Mutating an antibody Fv against the bacterial chaperone Tir

This site on the bacterial molecular chaperone Tir poses a mixed chemical problem. Aliphatic side chains on its strands and helices lie among amides and acidic groups, so a binder has to cover nonpolar surface without stranding polar atoms.

The target, possibly a single domain of the protein: MAINQTLITQKEVQVCIQIKDLLLDLGIGFTPTDRPDLVIVTEPETNIPITLDAEETVVCLRVQVCREREDKAFYQKLLQANAQIAHGHFQIEQGQVILADNLETENLDANELEASIASLVTALVRNADWLE

The starting Fv: VH: QVQLVQSGAEVRKPGASVKVSCKASGDSNSIDAISWVRQAPGQGLEWMGSIVIYLNAPAYAQKFQGRVTITADESTSTAYMELSSLRSEDTAIYYCARLPILKNAFDSWGKGTLVTVSS VL: DIQMTQSPSTLSASIGDRVTITCRASEGVKTNVAWYQQKPGKAPKLLIYKASKLQSGAPSRFSGSGSGTDFTLTISSLQPDDFATYYCQQFRGNTLTFGGGTKLEIK

Here is the predicted structure of the unmutated complex.
């Protein structure tokens, strides 16, 4: 019997509801998706789309930035940028540069969510010239 | 560099719909949007909407809300714009353009698709 | 929606002139303004982004300035290739709007 893969658990849906409530408290708009555990926040000053992916114990904030460049200077810039990021980091996944932050859902508050969003936006803006 | 290849010219009668395609090729960042901008004869530029392809996340200009549908096929890097309930004032050149979010500006444009709406 | 009021709508100038075109946003847009050049029968071409950054391949006689609500595009010494229509653009708050355009004509 093939396992019918349910992509989303009820716990993840509840975490996503928690996240939506925090975004509303912050006055931050979001776009729902076909997945009940995933929303998109489009930062209004920059229009940067950030996915907020609710897992059972963690919320993954992610921006899929660009393709990896297999070049020493590019990797050095990513590492140097990471040293200056307050919350989150650049990482490489399957040939893509991802900017990500993970927040534990236990006792997550609006300040932590806002700080994470702001940190990711700042990191992208600060490094835009060479990420392009 | 990014190349944007649009589908060919279309002629339609009032009340019909039209669907224009835009295939992106070359080096493109996932965060970038593909936008649709139209220009009626002798007129200025008018943004219709955008989509971030990998997120399938469209945004629409208020004027076109309800009449335009923007979709994407990530596997072919192609965006589509469908405009319904066509009127003669919809006669225009329809451009797709790449919007690198980190620039907030259109740095690559398709050649445009002429859509003519006539009785 | 944020409106972009562009002026003048038509400008006559001579080769060698310094030309200034302005845009005013109905709300603050920080530096989120771009400028385009369009020649008849062609797609627009990006000149300036983020109010003051010159696009790669654009001539250095083009410059942009401003922040908040008031923005300018300047051509330091007008060349024959510069007779075209110019548009400003903002993209903030998930809405994108263009100015009405400035047609730059030879005097």
């Amino acid at each position: 019997m093939a396992i019918n893969q349910t992509l989303i658990t009820q716990k993840e849906v509840q975490v996503c509801i928690q996240i939506k409530d925090l975004l509303l408290d912050l006055g931050i708009g979001f776009t729902p998706t076909d997945r009940p555990d995933l929303v998109i926040v489009t930062e209004p000053e920059t229009n940067i789309p950030i996915t907020l992916d609710a897992e059972e114990t963690v919320v993954c904030l992610r921006v899929q930035v660009c393709r990896e460049r297999e070049d020493k200077a590019f990797y050095q810039k990513l590492l140097q940028a990471n040293a200056q990021i307050a919350h989150g980091h650049f990482q490489i996944e399957q040939g893509q540069v991802i900017l990500a932050d993970n927040l534990e859902t236990e006792n997550l508050d609006a300040n932590e969510l806002e700080a994470s969003i702001a940190s990711l936006v700042t990191a992208l803006v600060r490094n835009a010239d060479w990420l392009e | 560099q990014v190349q944007l290849v649009q589908s060919g010219a279309e002629v339609r009668k009032p009340g019909a719909s039209v669907k224009v395609s835009c295939k992106a090729s070359g080096d493109s960042n996932s965060i970038d949007a593909i936008s649709w901008v139209r220009q009626a004869p002798g007129q200025g530029l008018e943004w219709m909407g955008s989509i971030v392809i990998y997120l399938n996340a469209p945004a629409y200009a208020q004027k076109f809300q309800g009449r335009v549908t923007i979709t994407a096929d990530e596997s072919t890097s192609t965006a589509y714009m469908e405009l319904s309930s066509l009127r003669s004032e919809d006669t225009a050149i329809y451009y797709c353009a790449r919007l690198p979010i980190l620039k907030n500006a259109f740095d690559s444009w398709g050649k445009g698709t002429l859509v003519t709406v006539s009785s | 929606d944020i409106q972009m009021t562009q002026s003048p709508s038509t400008l006559s100038a001579s080769i060698g002139d310094r030309v200034t075109i302005t845009c005013r946003a109905s709300e603050g847009v920080k530096t989120n303004v771009a400028w385009y050049q369009q020649k008849p029968g062609k797609a627009p071409k990006l000149l300036i982004y983020k109010a003051s950054k010159l696009q790669s391949g654009a001539p250095s006689r083009f410059s942009g300035s401003g922040s908040g609500t008031d923005f300018t595009l300047t051509i330091s010494s007008l060349q024959p290739d510069d007779f075209a229509t110019y548009y400003c653009q903002q993209f903030r708050g998930n809405t994108l709007t263009f100015g009405g355009g400035t047609k730059l004509e030879i005097k």

All structures here are predicted, and every effect on binding is computed from them rather than measured. Binder residues carry HC or LC for the heavy or light chain, and unprefixed residues belong to the target. Numbering is sequential along each chain. Each round mutates the incumbent, the best design so far.

1. The mutations are HC K103P and LC F91M. The lysine rests against E132, while the phenylalanine touches N47 and hydrogen-bonds to it through its backbone. The pair makes predicted binding far weaker and is dropped. No reliable pose emerges, so contacts cannot explain the loss, though proline may distort CDR-H3.

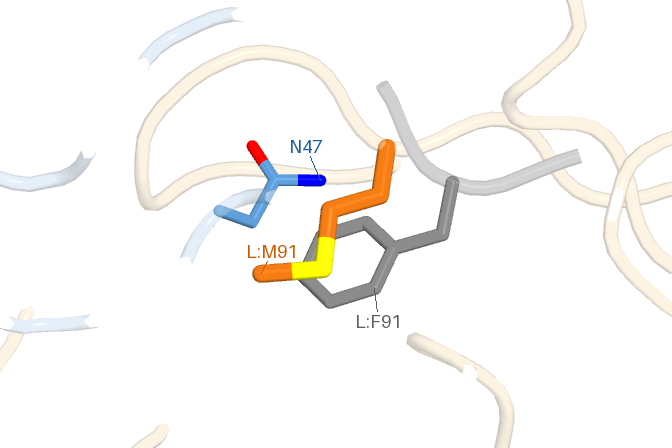
LC F91M beside target N47, with the old side chain gray, the new one orange and the target's residues blue. Each close-up shows one of several predicted models, with close polar atoms joined by dashes; the text follows the consensus of the predictions, so the two can differ.

2. HC L55R replaces a CDR-H2 leucine lying on I40, P49 and T51. In the model, it renders the binder much less sticky toward the target, and the incumbent stays. The variant cannot be placed with confidence. A long, charged side chain probably suits this largely nonpolar patch poorly.

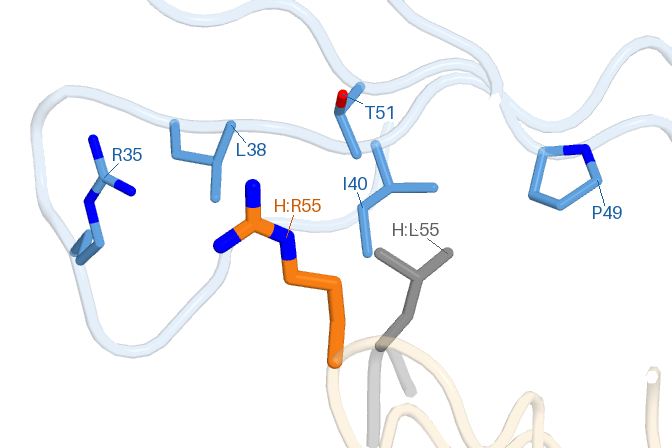
HC L55R laid onto the earlier pose, near target R35, L38, I40, P49 and T51.

3. This round combines HC I31F, HC Y54F and LC K30Y. The isoleucine grazes Q64 and V65, the tyrosine leans on Q64, and the lysine forms a salt bridge with E45. It seems that the trio, placed in the incumbent, is inconsequential for predicted binding, and it is not kept. HC F31 finds no steady contact, HC F54 stays on Q64, and LC Y30 covers P44 and E45. That packing may offset the loss of the E45 salt bridges from LC K30 and LC R92.

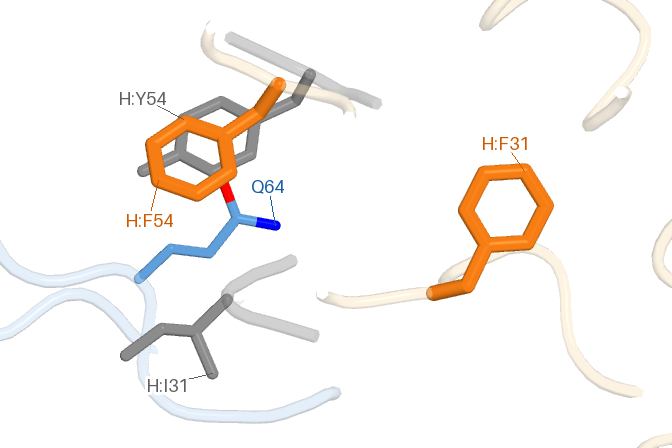
HC I31F and HC Y54F near target Q64, with the old binder laid onto the new pose.

4. HC N104I removes a CDR-H3 amide that hydrogen-bonds to N47. Predicted binding holds, and the incumbent stays. The isoleucine has no lasting contact, and N47 trades a backbone bond from LC F91 for one from LC G93. The amide's bond looks dispensable, perhaps because N47 has other partners.

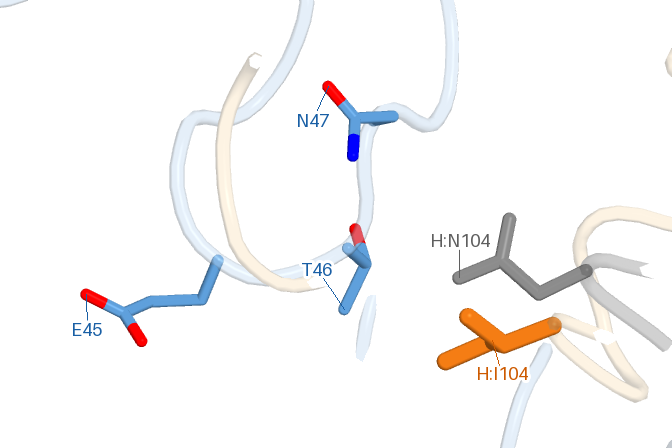
HC N104I with target E45, T46 and N47.

5. HC I31F comes with LC G93N and LC T95S. The isoleucine only brushes Q64 and V65, the glycine bonds backbone to backbone with P44, and the threonine has no steady contact. Modeled together, they appear to enhance binding, and all three enter the incumbent. HC F31 now lies against Q64, V65, C66 and Q96, while the LC contacts are unchanged. Broader packing is a plausible cause, but no mutation is isolated, and the same phenylalanine fails to settle in round 3.

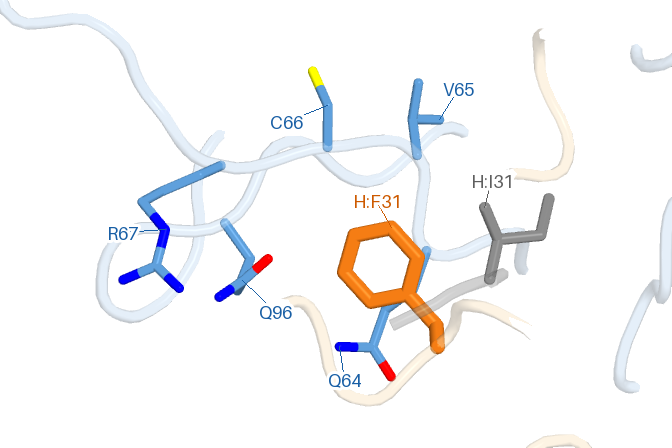
HC I31F among target Q64, V65, C66, R67 and Q96, with the old binder laid onto the new pose.

6. LC N32V replaces a CDR-L1 asparagine that hydrogen-bonds to the E45 backbone. It makes predicted binding weaker and is discarded. Valine only skims E45 and N47, and its side chain cannot donate a hydrogen bond. A new bond from HC N104 to the T46 backbone apparently does not compensate.

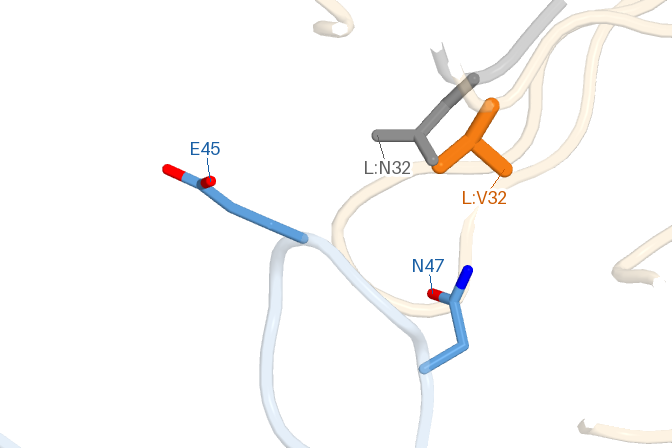
LC N32V beside target E45 and N47.

7. HC A57L enlarges a CDR-H2 alanine that scarcely reaches I40. It is predicted to render the binder stickier and joins the incumbent. Leucine sits against T31 and I40, although HC L55 loses T51. This lone mutation probably helps by burying nonpolar surface beyond the reach of a methyl group.

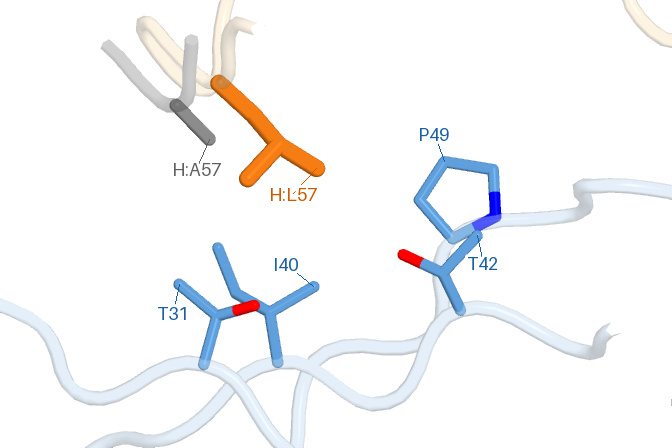
HC A57L with target T31, I40, T42 and P49.

8. LC R92K changes a CDR-L3 arginine that lies along E45 and pairs with its charge. In the incumbent, the swap seems inconsequential for computed binding, so arginine stays. Lysine keeps the salt bridge without the packing, which suggests that either cation serves. Elsewhere, the HC S28 backbone gains a bond to R67 and HC L102 leaves L124.

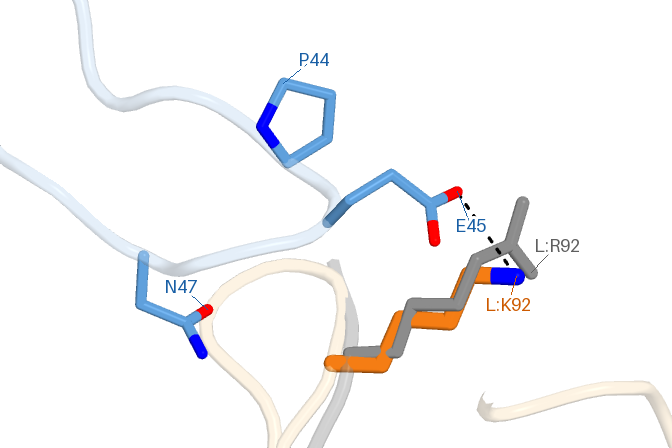
LC R92K near target P44, E45 and N47.

9. HC F31L and LC F91G remove two aromatic rings, the first currently against Q64, C66 and Q96, the second against N47. Predicted binding improves, and both are carried forward. HC L31 meets the more hydrophobic P49, V63 and V65, while LC G91 keeps the backbone bond to N47. Nearby, HC N29 gains contact with C66 and a bond to the R67 backbone, and HC S30 bonds to Q64. CDR-H1 may be better seated, though the two mutations cannot be credited separately.

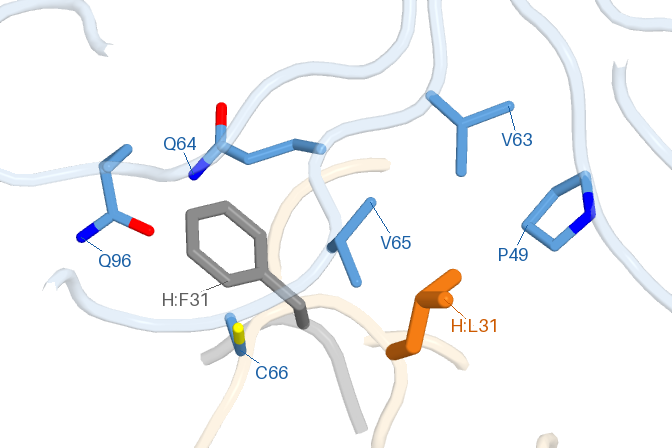
HC F31L among target P49, V63, Q64, V65, C66 and Q96.

10. HC L102T alters a CDR-H3 leucine nestled against I48, A128 and L131. As modeled, it appears to impair binding severely and is rejected. Threonine touches A128 and hydrogen-bonds to E132 but gives up I48 and L131, and HC L31 slips from P49 and V63. One polar bond seems a poor exchange for that hydrophobic burial.

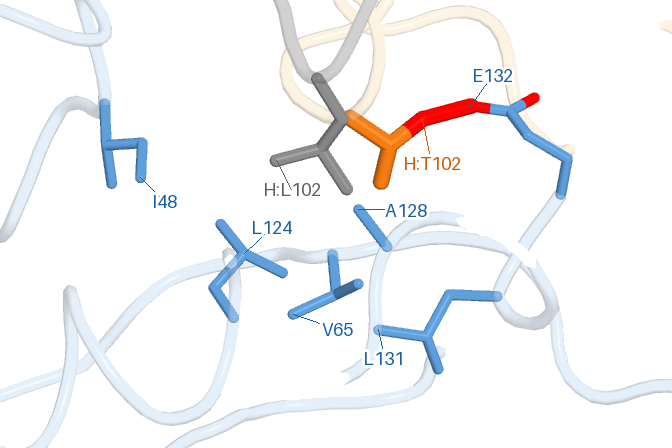
HC L102T with target I48, L124, A128, L131 and E132.

11. The mutations are HC S30T, HC L31I and HC Y54Q. The serine bonds to Q64, the leucine covers P49, V63 and V65, and the tyrosine rests on Q64. The set makes predicted binding weaker, and the incumbent stands. HC T30 shifts to C66 and E132, HC I31 meets Q64 and the V65 backbone, and HC Q54 hardly reaches Q64. Two beta-branched residues may reposition CDR-H1, though the lost ring could also matter.

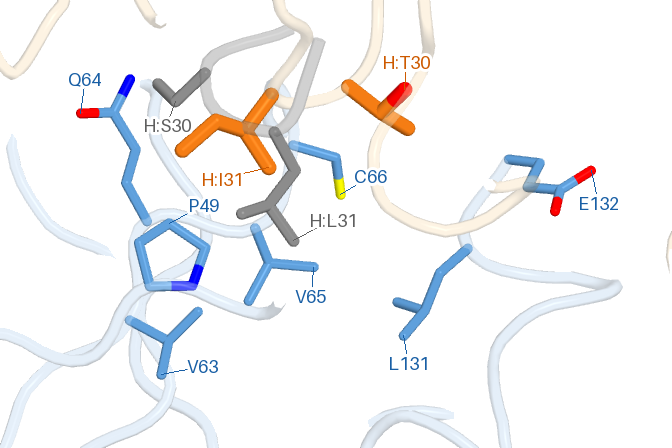
HC L31I and HC S30T near target P49, V63, Q64, V65, C66 and E132.

12. HC L102H puts an imidazole where leucine contacts I48, A128 and L131. It renders the modeled binder far less sticky and is dropped. Histidine merely grazes L124 and A128, and HC N29 loses C66 and R67. As with threonine, a more polar residue of different shape seems unable to fill this hydrophobic spot.

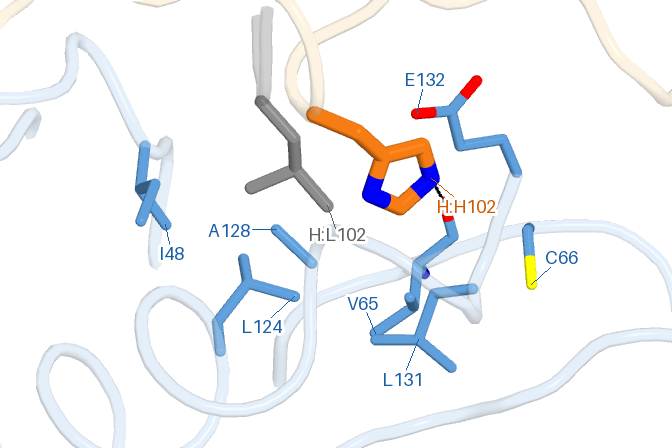
HC L102H with target I48, C66, L124, A128 and L131.

13. This round joins HC N29H, HC Y54L and LC K53S. The asparagine engages C66 and the R67 backbone, the tyrosine touches Q64, and the lysine forms a salt bridge with D129. The combination seems unfavorable to predicted binding and is not kept. HC H29 only brushes C66 and E132, HC L54 still meets Q64, and LC S53 has no stable partner. The lost polar pairings are likely contributors, in unknown shares.

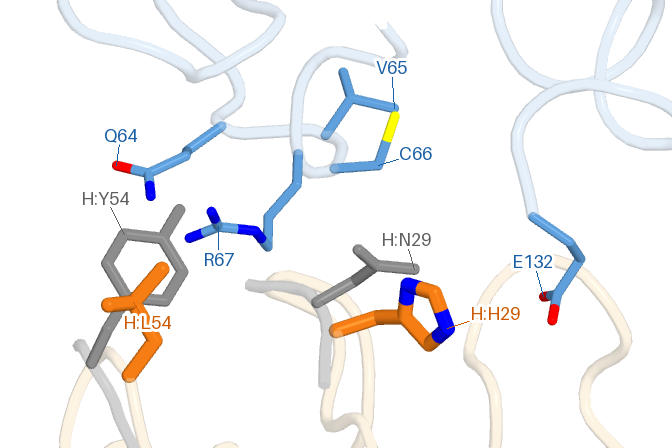
HC N29H and HC Y54L near target Q64, C66, R67 and E132.

14. HC L55S, HC K103S and LC N94F replace residues that contact I40 and P49, E132, and N47, respectively. Predicted binding worsens sharply, and the incumbent remains. LC F94 preserves both the packing and the backbone bond at N47, but HC S55 scarcely reaches I40 and HC S103 disengages. Given round 2, losing the leucine is a reasonable suspect, although it is not isolated here.

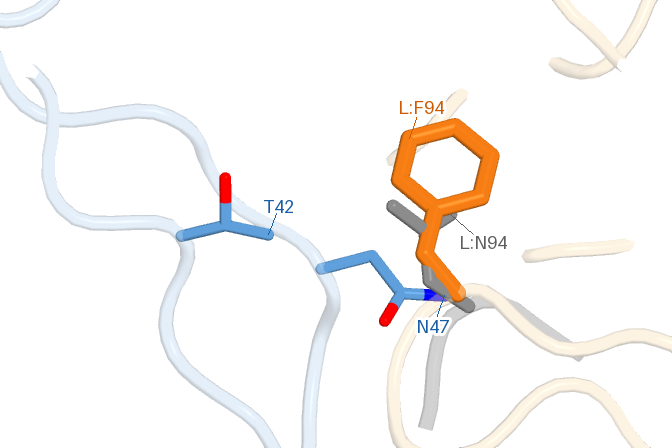
LC N94F beside target T42 and N47.

15. The mutations are HC Y54W, HC L55P and LC G91R. The tyrosine lies on Q64, the leucine covers I40 and P49, and the glycine backbone bonds to N47. The modeled set appears to impair binding greatly and is discarded. The contacts do not readily explain so large a drop: HC W54 adds T51 and a bond to Q64, and HC P55 covers I40, P49 and T51. LC R91 does lose the backbone bond, and contacts from HC N29, HC I101 and HC K103 lapse, perhaps through loop strain or crowding.

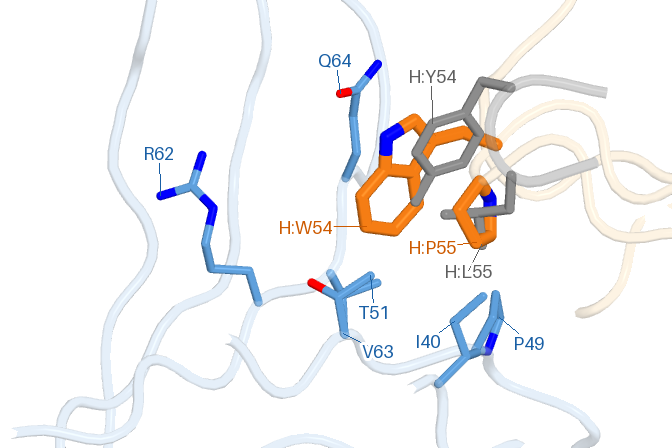
HC L55P and HC Y54W with target I40, P49, T51 and Q64.

16. HC S30T and HC I101S change the serine bonded to Q64 and a CDR-H3 isoleucine spanning N47, I48 and P49. The pair makes predicted binding weaker and is set aside. HC T30 has no steady contact, HC S101 only skims T46 through P49, and HC N29 lets go of C66 and R67. Lost nonpolar bulk and a disturbed CDR-H1 may both contribute.

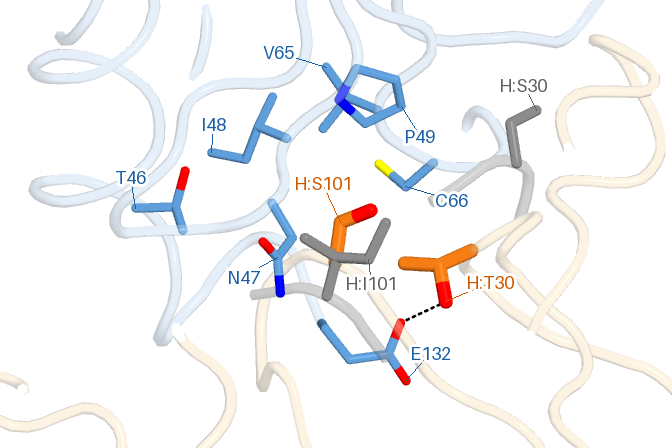
HC I101S and HC S30T near target T46, N47, I48, P49 and C66.

17. HC S30T, HC L31I and HC I101T are tried together. The serine bonds to Q64, the leucine covers P49, V63 and V65, and the isoleucine spans N47 through P49. They are predicted to render the binder less sticky, so the incumbent stays. Both threonines make only glancing contact, and HC I31 meets Q64 and V65 but misses P49 and V63. Thinner coverage around P49 is a plausible cause.

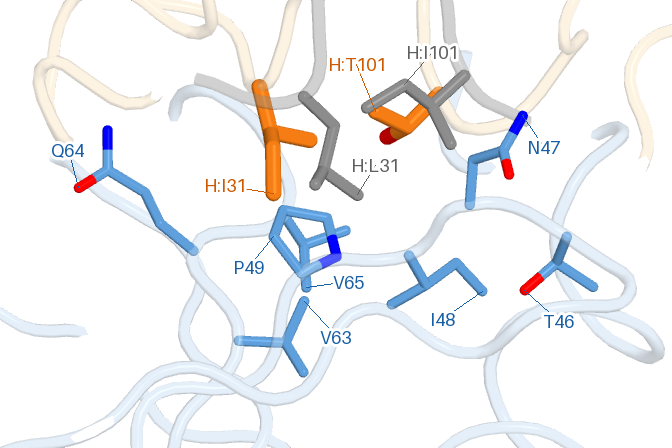
HC L31I and HC I101T with target N47, I48, P49, V63, Q64 and V65.

The best design overall is the incumbent from round 9, which has a confidently modeled interface and is predicted to bind far better than the start. It carries HC I31L, HC A57L, LC F91G, LC G93N and LC T95S.

Its sequence: VH: QVQLVQSGAEVRKPGASVKVSCKASGDSNSLDAISWVRQAPGQGLEWMGSIVIYLNLPAYAQKFQGRVTITADESTSTAYMELSSLRSEDTAIYYCARLPILKNAFDSWGKGTLVTVSS VL: DIQMTQSPSTLSASIGDRVTITCRASEGVKTNVAWYQQKPGKAPKLLIYKASKLQSGAPSRFSGSGSGTDFTLTISSLQPDDFATYYCQQGRNNSLTFGGGTKLEIK

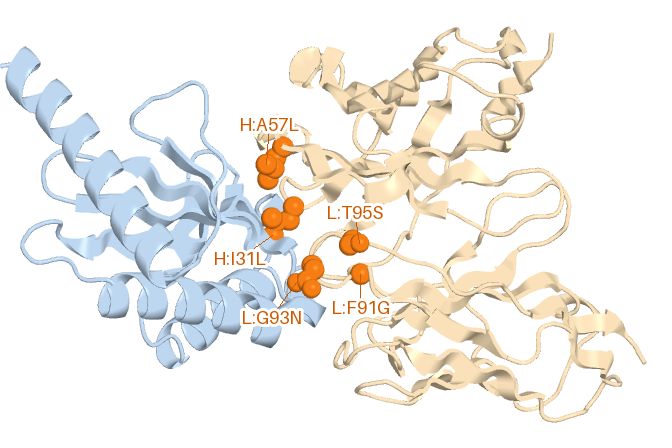
The final complex, with the target pale blue, the binder pale orange and side chains that differ from the start as orange spheres.

The predictions favor a binder with an aliphatic core on the heavy chain: HC L55 and HC L57 around I40, HC L31 on P49, V63 and V65, HC I101 along N47 through P49, and HC L102 against I48, A128 and L131. Single mutations support leucine at HC 55, HC 57 and HC 102, whereas the evidence for HC 31 and HC 101 comes from combinations.

Around that core, the models favor small hydrogen-bonding side chains, with LC N32 for the E45 backbone and, less certainly, HC N29 for the R67 backbone and HC S30 for Q64. Charges pair LC R92 with E45, LC K53 with D129 and HC D27 with R67, and lysine also serves at LC 92. CDR-L3 holds P44 and N47 largely through its backbone and appears to need no ring at LC 91.

The predictions argue against polar or charged replacements in the core, even when they add a hydrogen bond. Proline at HC 55 or HC 103 and threonine at HC 30 also call for caution, since they appear only in combinations that are predicted to bind worse.